Substitutions in an antibody Fv against a bacterial response regulatory domain-containing protein

The target was a bacterial response regulatory domain-containing protein, or possibly one domain of it: MEKPIRILAVDDEESFTFFVKLNLESNTMHDFKILTANRGEEGLKMAKIYKPDLILLDVMMPDMSGAEVAEELLLDDRTKNIPIIFITALVKRDEVKNDSGTVGGREFMAKPVSKEELVKRIETTLHLNQG

The starting antibody Fv, numbered sequentially along each chain, was: VH: EVQLVQSGAEVKKPGDSLKISCKGSGYKFTSYSIGWVRQKPGKGLEWMGIIWVFFSDTRYSPSSLGQVSISVDKSISTAYLQWSSLKASDTAMYYCARGLGFLFADKKDRSKTYWGQGTLVTVSS VL: QSVLTQPPSVSAAPGQKVTISCSGSNSNIGEYIVSWYQQLPETAPKLLIYENNKRASGIPDRFSGSKSGTSATLGITGLQTGDEADYYCGTYDSSTRSTVFGTGTKVTVL

Computed backbone of the complex, before any changes:
């Protein structure tokens, strides 16, 4: 039995985490299971408990910024290797295109994102479809 | 080469305002965090806070929160530590450092931390 | 407030070994990576050890780090007069959401 690919989406916008869950769990090529959190502290706790294969993370959240969430995960021996993609309105699309979708060595996507863009970035980051 | 150059020593009185600076060069300034560390005379190192420069986002230690302000001017690659009203207990050496946070460094950069030379702040009546 | 506790001082003759302990808790050393810093007299600190046991760039292999449970240890073998300095452990503490440093250890070469 093949385990699903577990992705944690952390964003204070419930409509965005719903968009992510709907569009990824309907994918026919990959068995995605989406965990959602709408607060930074909740997202941090879920990442530590469930150790997802990937985290989609917004920066602007009211309780704990995504920068702080990411930093704490990188400082923890158990979670420091979980890939993180920042998906945020704080960066402009041209800022991430010029750096090949990275800023300071971290993966970024500018909101709004399409379903196709999201799936492609996840496939690249998790090395899916490589044989 | 990577350098952090801090502003010069300050002699102040209680109640004065102060803004000290830390200018980074030799690297892409927005790609790293800057931390601030103080060392009171004869005492150990004390972390004050960090700024994730790309986002201008900050986190303070409990003792620093509400007491100082950390900020950046990205256009001149400079971080700041600022007081609105100094106290005698603020007398210390203040260091800025790159590499205390891991968020925007690749793996080889984690093996390095760069520190400014320090800014001595003396607050006395 | 979280405190990482170190011995105030250790000393040994040239060529000998010293170890420096750093005692913390589950909210810091027990969960998060540990770094070690050297501060020579009247200078800024410099990184010795990162990620518990990895030597920083340019640090000789006579410096070593380890951690177990809620404690970390810095070892210095082949002690030299140039090693006279203050040494600090550092890590993240989730209870204060802050970086914390140890109390510091002065190494004296006899």
């Amino acid at each position: 039995m093949e385990k699903p690919i577990r992705i944690l989406a952390v964003d204070d916008e419930e409509s965005f985490t719903f968009f992510v869950k709907l569009n990824l769990e309907s994918n026919t090529m990959h068995d995605f299971k989406i965990l959602t959190a709408n607060r930074g502290e909740e997202g941090l706790k879920m990442a530590k408990i469930y150790k997802p294969d990937l985290i989609l993370l917004d920066v602007m959240m009211p309780d704990m910024s995504g920068a702080e969430v990411a930093e704490e995960l990188l400082l923890d021996d158990r979670t420091k290797n979980i890939p993180i993609i920042f998906i945020t309105a704080l960066v402009k699309r041209d800022e991430v295109k010029n750096d090949s979708g990275t800023v300071g060595g971290r993966e970024f996507m500018a909101k709004p994102v399409s379903k196709e863009e999201l799936v492609k970035r996840i496939e690249t980051t998790l090395h899916l479809n490589q044989g | 080469e990577v350098q952090l150059v801090q502003s010069g020593a300050e002699v102040k009185k209680p109640g004065d305002s102060l803004k000290i600076s830390c200018k980074g060069s030799g690297y892409k300034f927005t790609s790293y965090s800057i931390g601030w560390v103080r060392q009171k005379p004869g005492k150990g190192l004390e972390w004050m806070g960090i700024i994730w420069v790309f986002f201008s986002d900050t986190r303070y230690s409990p003792s620093s929160l509400g007491q100082v302000s950390i900020s950046v001017d990205k256009s001149i690659s400079t971080a700041y530590l600022q007081w609105s009203s100094l106290k005698a207990s603020d007398t210390a050496m203040y260091y800025c450092a790159r590499g205390l946070g891991f968020l925007f460094a690749d793996k080889k950069d984690r093996s390095k931390t760069y520190w400014g030379q320090g800014t001595l702040v003396t607050v006395s009546s | 407030q979280s405190v990482l506790t170190q011995p105030p001082s250790v000393s040994a003759a040239p060529g000998q070994k010293v170890t420096i302990s750093c005692s913390g808790s589950n909210s810091n050393i027990g969960e998060y990576i540990v770094s070690w810093y050297q501060q020579l007299p009247e200078t800024a600190p410099k990184l010795l050890i990162y990620e518990n046991n990895k030597r920083a760039s340019g640090i000789p292999d006579r410096f070593s780090g380890s951690k177990s449970g809620t404690s970390a240890t810095l070892g210095i073998t082949g002690l030299q007069t140039g090693d006279e300095a203050d040494y600090y452990c550092g890590t993240y503490d989730s209870s204060t959401r802050s970086t914390v440093f140890g109390t510091g250890t002065k190494v004296t070469v006899l």

All structures, and every verdict on whether a substitution strengthened, weakened or maintained binding, were computed rather than measured.

Round 1. Light-chain Tyr32His and Asn52Asp together ranked lower than the starting design, which remained the running best. Tyr32 had hydrogen-bonded to target Lys48 and Glu72 and rested against Glu72, Leu75 and Asp76, whereas the smaller histidine reached only Leu75. Asn52 had hydrogen-bonded to target Asp77, and aspartate set one negative charge beside another there. Heavy-chain Leu103 also lost its backbone hydrogen bond to target Glu71. Either substitution could have caused the decline.

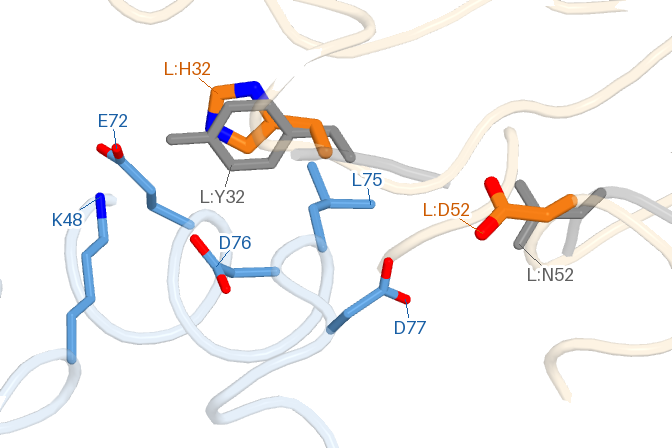
Light-chain Tyr32His and Asn52Asp, with old side chains in gray, new ones in orange, and target Lys48, Glu72, Leu75, Asp76 and Asp77 in blue. In every panel, a dashed line is a polar contact in that particular model; the text counts only contacts that most of the models share.

Round 2. Heavy-chain Phe104Arg produced a large predicted loss and was dropped. This CDR-H3 phenylalanine had lain against target Gly104, Arg106 and Phe108. Arginine only grazed target Leu74 and Arg106, and the backbone bond from heavy-chain Leu103 to target Glu71 disappeared again. The site probably depended on the fit of a flat, nonpolar phenyl ring, which a flexible, charged side chain could not reproduce.

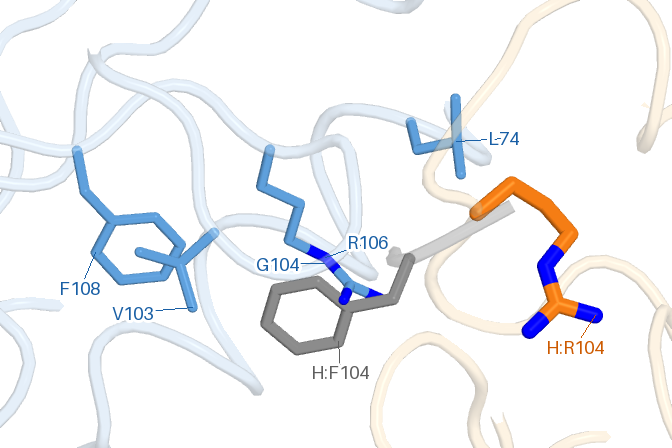
Heavy-chain Phe104Arg with target Leu74, Val103, Gly104, Arg106 and Phe108.

Round 3. With heavy-chain Arg59Thr and Leu103Ile, the design ranked far lower, and neither was kept. Arg59 had formed a salt bridge with target Glu68, while Leu103 had nestled among target Ala67, Leu74 and Phe86. The variant could not be placed reliably on the target, so its contacts were unknown. Threonine lacked the charge for the bridge, and isoleucine, branching nearer the backbone, may have fitted the hydrophobic patch poorly.

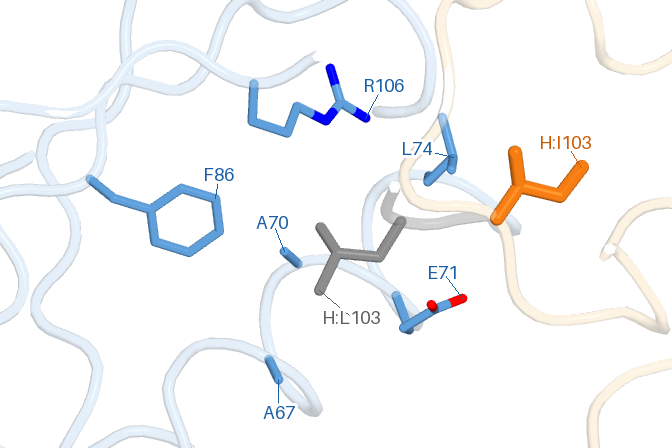
Heavy-chain Leu103Ile with target Ala67, Ala70, Glu71, Leu74, Phe86 and Arg106.

Round 4. Heavy-chain Ser31Gln and Arg110Glu left the ranking about level and were not adopted. Glutamine settled against target Gly104, which serine had only brushed. Glutamate removed the positive charge that Arg110 had held near target Arg106, but found no steady partner itself. Heavy-chain Leu103 also gained contact with target Ala70. These apparently favorable changes brought no net predicted benefit.

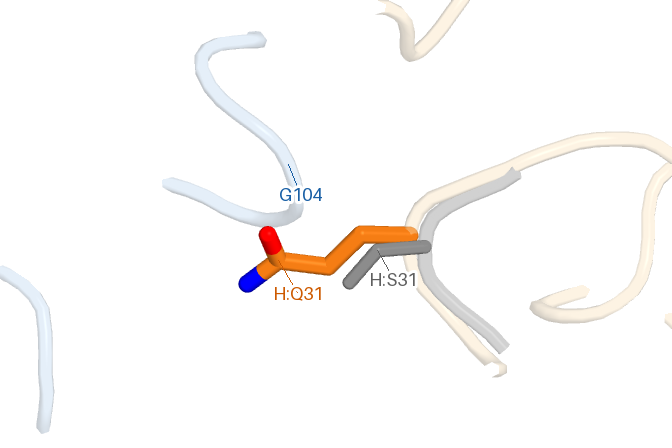
Heavy-chain Ser31Gln beside target Gly104.

Round 5. Heavy-chain Phe104Trp with light-chain Arg97Ile was expected to hurt greatly, and the pair was discarded. No dependable model of the complex emerged. Tryptophan, although aromatic, may have been too bulky for the space phenylalanine had filled beside target Arg106 and Phe108. Isoleucine could not have replaced the salt bridges from Arg97 to target Glu41 and Glu68. The two effects could not be separated.

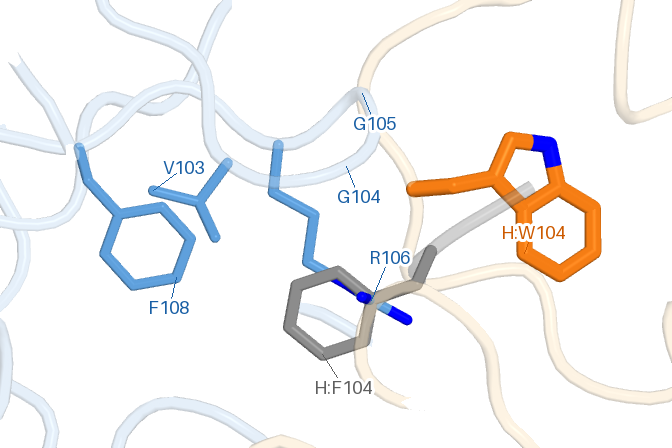
Heavy-chain Phe104Trp with target Val103, Gly104, Gly105, Arg106 and Phe108.

Round 6. Heavy-chain Phe55Thr and light-chain Asn52Asp ranked far below the running best, which stood unchanged. Phe55, in CDR-H2, had covered target Val59, Ala67 and Phe108, a nonpolar surface probably ill suited to a small, polar threonine. Asp52 may again have repelled target Asp77, the partner of the original asparagine. Both explanations remained tentative because the variant's position on the target was uncertain.

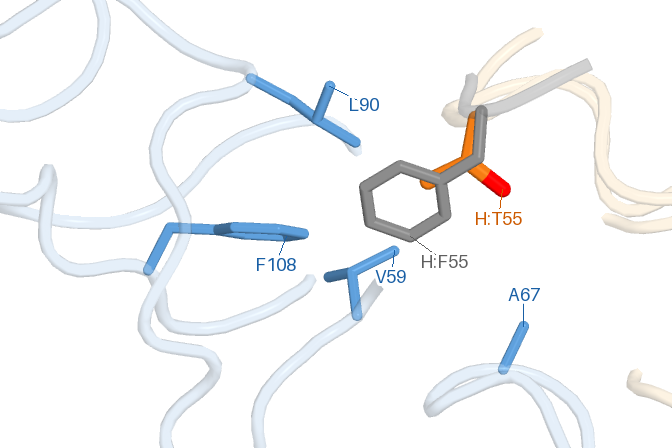
Heavy-chain Phe55Thr with target Val59, Ala67, Leu90 and Phe108.

Round 7. Pairing heavy-chain Phe54Met with light-chain Arg97Tyr gave a large predicted loss, so both were set aside. Phe54 had pressed against target Val91 and Val103, and Arg97 had paired with target Glu41 and Glu68. The new contacts could not be modelled with confidence. As in round 5, a steep fall accompanied removal of Arg97, suggesting that its charge mattered, although a phenylalanine had also changed each time.

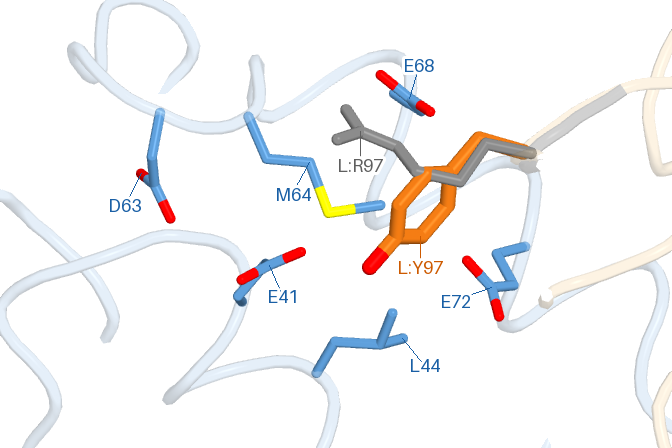
Light-chain Arg97Tyr, with the variant superimposed on the earlier design's pose, and target Glu41, Leu44, Asp63, Met64, Glu68 and Glu72.

Round 8. Heavy-chain Arg59Leu and light-chain Tyr32Phe ranked far lower and were not retained. There was no trustworthy bound arrangement to inspect, but both substitutions removed polar groups that had been in use. Leucine could not form the salt bridge to target Glu68, and phenylalanine lacked the hydroxyl for hydrogen bonding to target Lys48 and Glu72. Nonpolar bulk alone was probably insufficient on this charged surface.

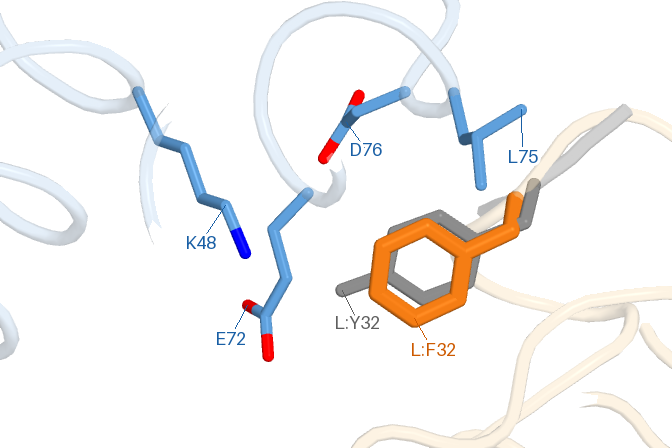
Light-chain Tyr32Phe with target Lys48, Glu72, Leu75 and Asp76.

Round 9. Heavy-chain Phe55Met and Asp57Phe were predicted to make little difference, leaving the starting design as the running best. Methionine kept contact with target Val59 and exchanged Ala67 and Phe108 for Leu90. Phe57 replaced a hydrogen bond to target Ser65 with packing against Ser65 and Glu68. Heavy-chain Leu103 lost its backbone bond to target Glu71, so the new packing may simply have offset what was given up.

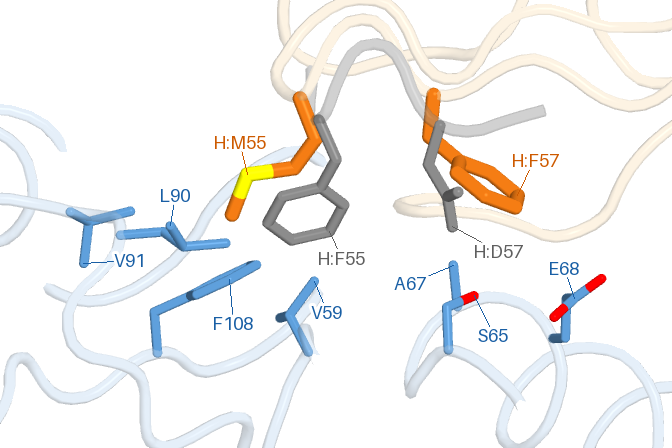
Heavy-chain Phe55Met and Asp57Phe with target Val59, Ser65, Ala67, Glu68, Leu90 and Phe108.

Round 10. Heavy-chain Ser31Asp and Asp106Thr brought a predicted gain, and the variant became the running best. Asp31 lay against target Gly104 more fully than serine had. Thr106 lightly touched the same glycine, whereas Asp106 had made no steady contact. A closer fit to this target loop may have helped, but glutamine at heavy-chain position 31 had also packed there in round 4 without a gain, so the contacts did not fully explain the result.

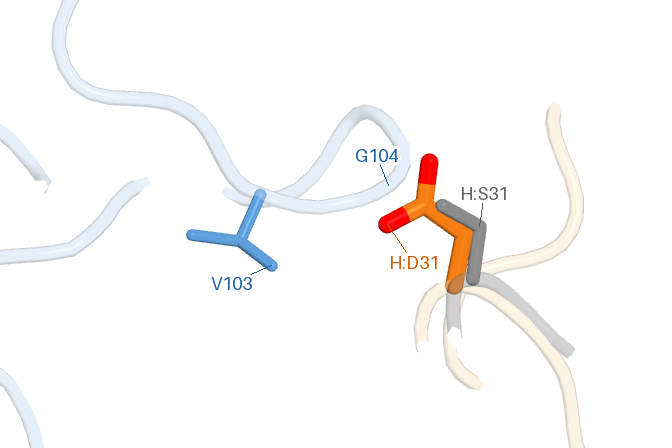
Heavy-chain Ser31Asp beside target Val103 and Gly104.

Round 11. Heavy-chain Leu100Gly and Arg110Phe were expected to hurt and were not carried forward. Position 100 only skimmed target Glu71 before and after. Phe110 removed the like charge near target Arg106 and leaned on Leu74. Elsewhere, however, heavy-chain Phe54, Phe102 and Leu103 lost their packing against target Phe108, Leu75 and Ala67, respectively. Glycine may have loosened CDR-H3, or the new ring may have displaced its neighbors.

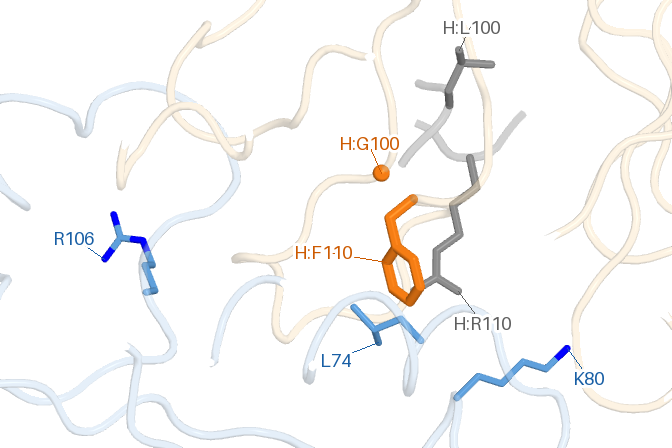
Heavy-chain Arg110Phe and Leu100Gly with target Leu74, Lys80 and Arg106.

Round 12. Heavy-chain Gly101Ala and light-chain Tyr92Phe ranked about even with the running best and were left out. Alanine, like glycine, made only glancing contact with target Glu71. Phe92 lost the tyrosine's hydrogen bond to target Glu72 but still rested on Glu72 and Leu75. Light-chain Arg97 switched a salt bridge from target Glu68 to Glu72 and reached Met64, while heavy-chain Phe55 left target Ala67. The hydroxyl seemed dispensable, perhaps because Arg97 took over its partner.

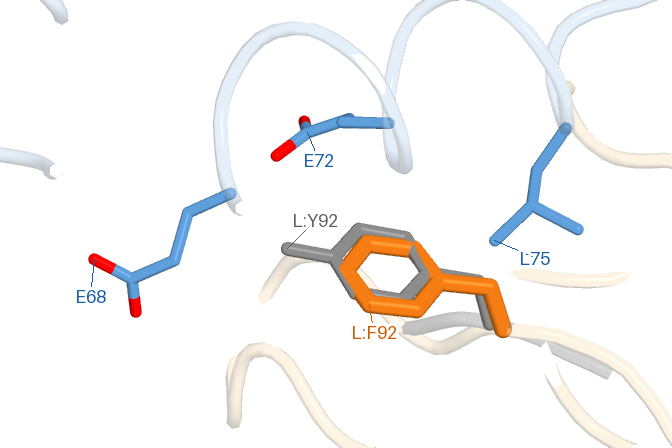
Light-chain Tyr92Phe with target Glu68, Glu72 and Leu75.

Round 13. Heavy-chain Thr113Val and light-chain Ile33Leu ranked higher, and both entered the running best. Neither residue at position 113 touched the target steadily. Leu33 preserved the backbone-to-backbone hydrogen bond and packing with target Leu75 and extended to Asp77. Light-chain Asn52 and Lys67 lost their polar links to that aspartate, light-chain Lys54 approached the like-charged target Lys80, and light-chain Arg97 met target Met64. Better packing may have outweighed the polar costs, though valine could also have acted indirectly through CDR-H3.

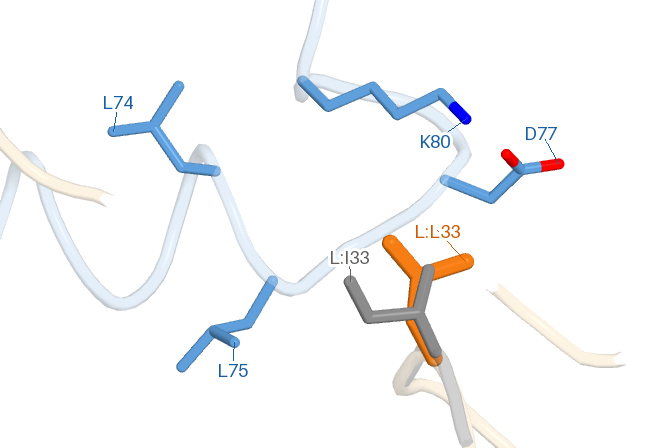
Light-chain Ile33Leu with target Leu74, Leu75, Asp77 and Lys80.

Round 14. The predicted effect of heavy-chain Phe55Ile with light-chain Glu31Tyr was roughly neutral, and the running best was unchanged. Isoleucine held target Val59 and Phe108 but not Ala67. Glu31 had formed salt bridges with target Lys48 and Arg78 while sitting near the like-charged Asp76; tyrosine instead lay along Arg78 and made a backbone hydrogen bond with Asp77. Heavy-chain Trp52 lost a hydrogen bond to target Glu71, and light-chain Lys54 no longer sat near target Lys80. These exchanges apparently balanced.

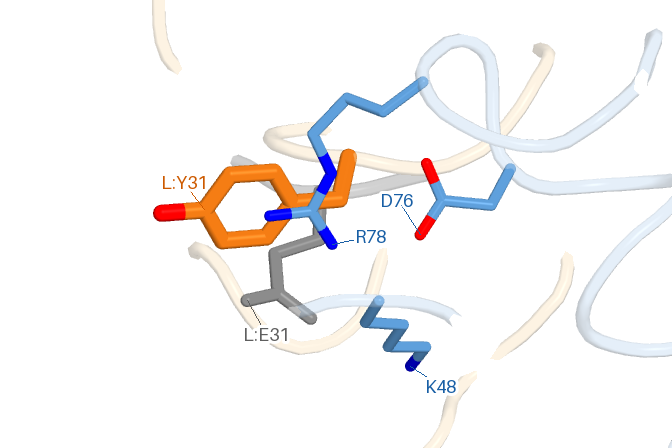
Light-chain Glu31Tyr with target Lys48, Asp76 and Arg78.

Round 15. Heavy-chain Arg59Leu and Phe104Leu led to a large predicted loss and were rejected. Leu59 still touched target Glu68, but without a salt bridge. Leu104 merely brushed target Gly104, where phenylalanine had spanned Val103, Gly104, Arg106 and Phe108. Heavy-chain Leu103 also parted from target Ala70, and light-chain Arg97 from target Met64. Hydrophobicity alone did not preserve the ring's contacts, though the missing bridge may have contributed to the fall.

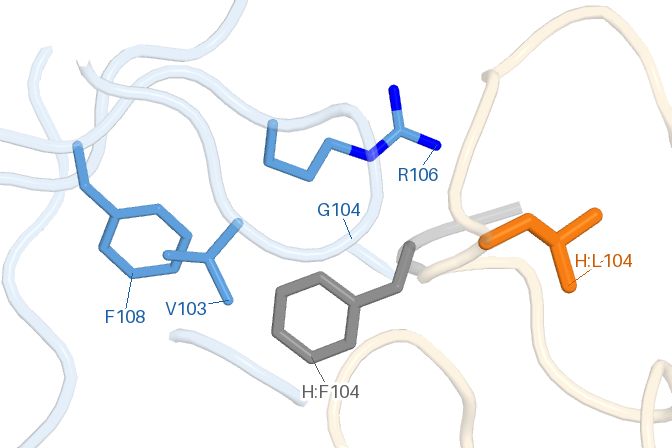
Heavy-chain Phe104Leu with target Val103, Gly104, Arg106 and Phe108.

Round 16. Heavy-chain Phe102Tyr, made alone, was expected to help and joined the running best. Tyrosine retained the backbone hydrogen bond to target Glu71 and the packing against Leu74 and Leu75. Backbone bonds from heavy-chain positions 102 and 105 to target Arg106 were lost, as was a bond from heavy-chain Asp31 to the backbone of target Gly104. The predicted gain belonged to this substitution, but the contacts did not explain it.

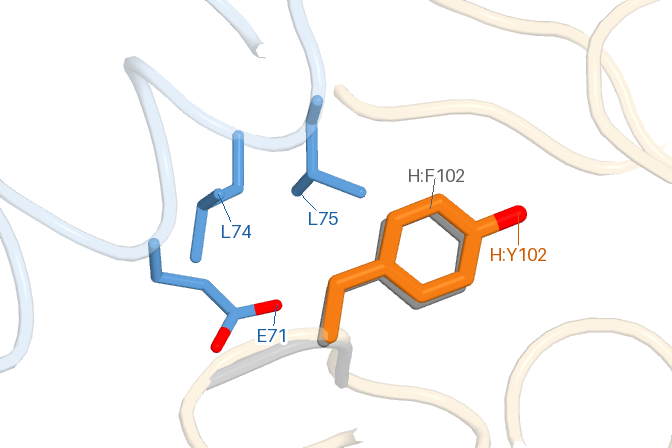
Heavy-chain Phe102Tyr with target Glu71, Leu74 and Leu75.

Round 17. Heavy-chain Phe104Leu with light-chain Glu51Trp ranked far lower, and neither was kept. Leucine held none of the phenylalanine's contacts with target Val103, Gly104, Arg106 and Phe108. Tryptophan lay against target Lys80 in place of the glutamate's salt bridge. Heavy-chain Trp52 lost its hydrogen bond to target Glu71 and light-chain Arg97 its bridge to target Glu41, although light-chain Lys54 no longer crowded target Lys80. Given round 2, the missing ring was a likely contributor.

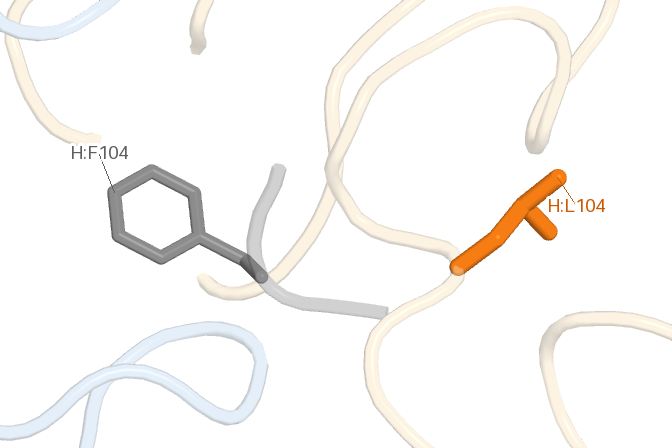
Heavy-chain Phe104Leu, with the earlier binder superimposed on the new pose and no target residue near enough to draw.

The best design overall came from round 16 and ranked far higher than the start, with a confidently predicted interface. It carried heavy-chain Ser31Asp, Phe102Tyr, Asp106Thr and Thr113Val, together with light-chain Ile33Leu.

Its sequence was: VH: EVQLVQSGAEVKKPGDSLKISCKGSGYKFTDYSIGWVRQKPGKGLEWMGIIWVFFSDTRYSPSSLGQVSISVDKSISTAYLQWSSLKASDTAMYYCARGLGYLFATKKDRSKVYWGQGTLVTVSS VL: QSVLTQPPSVSAAPGQKVTISCSGSNSNIGEYLVSWYQQLPETAPKLLIYENNKRASGIPDRFSGSKSGTSATLGITGLQTGDEADYYCGTYDSSTRSTVFGTGTKVTVL

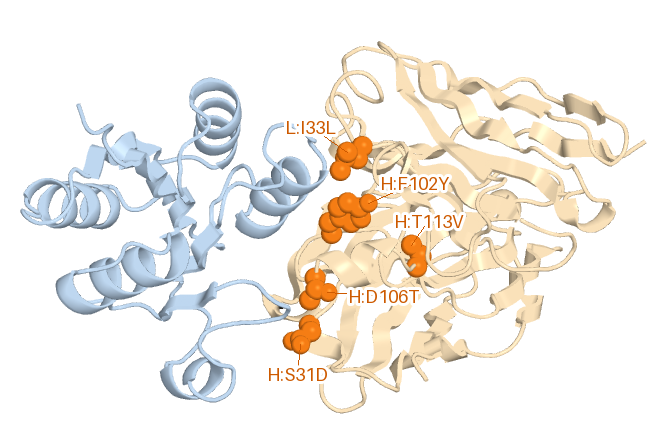
The whole final complex, with the target in pale blue, the binder in pale orange and side chains that differ from the start as orange spheres.

The predictions favored a hydrophobic heavy-chain core bordered by matched polar groups. The clearest preference was for phenylalanine at heavy-chain position 104, against target Val103, Gly104, Arg106 and Phe108. Every design with arginine, tryptophan or leucine there ranked far lower, though only arginine was tested alone. Heavy-chain Trp52, Phe54, Phe55 and Leu103 completed the core, and position 55 appeared to accept the nonpolar methionine or isoleucine. Near target Leu75, tyrosine was favored at heavy-chain position 102, as was leucine at light-chain position 33 when paired with heavy-chain Val113. Heavy-chain Asp31 and Thr106 were likewise favored as a pair.

Around the core, paired substitutions suggested keeping heavy-chain Arg59 opposite target Glu68, light-chain Arg97 opposite target Glu41 and Glu68, and light-chain Tyr32 bonded to target Lys48 and Glu72. The predictions argued against neutralizing those arginines, removing that tyrosine's hydroxyl, placing an acid beside target Asp77, or putting a small polar residue at heavy-chain position 55. Replacing heavy-chain Arg110 relieved an apparent charge clash but brought no predicted gain in either pairing. The favored changes were modest ones that left the core and its flanking arginines in place.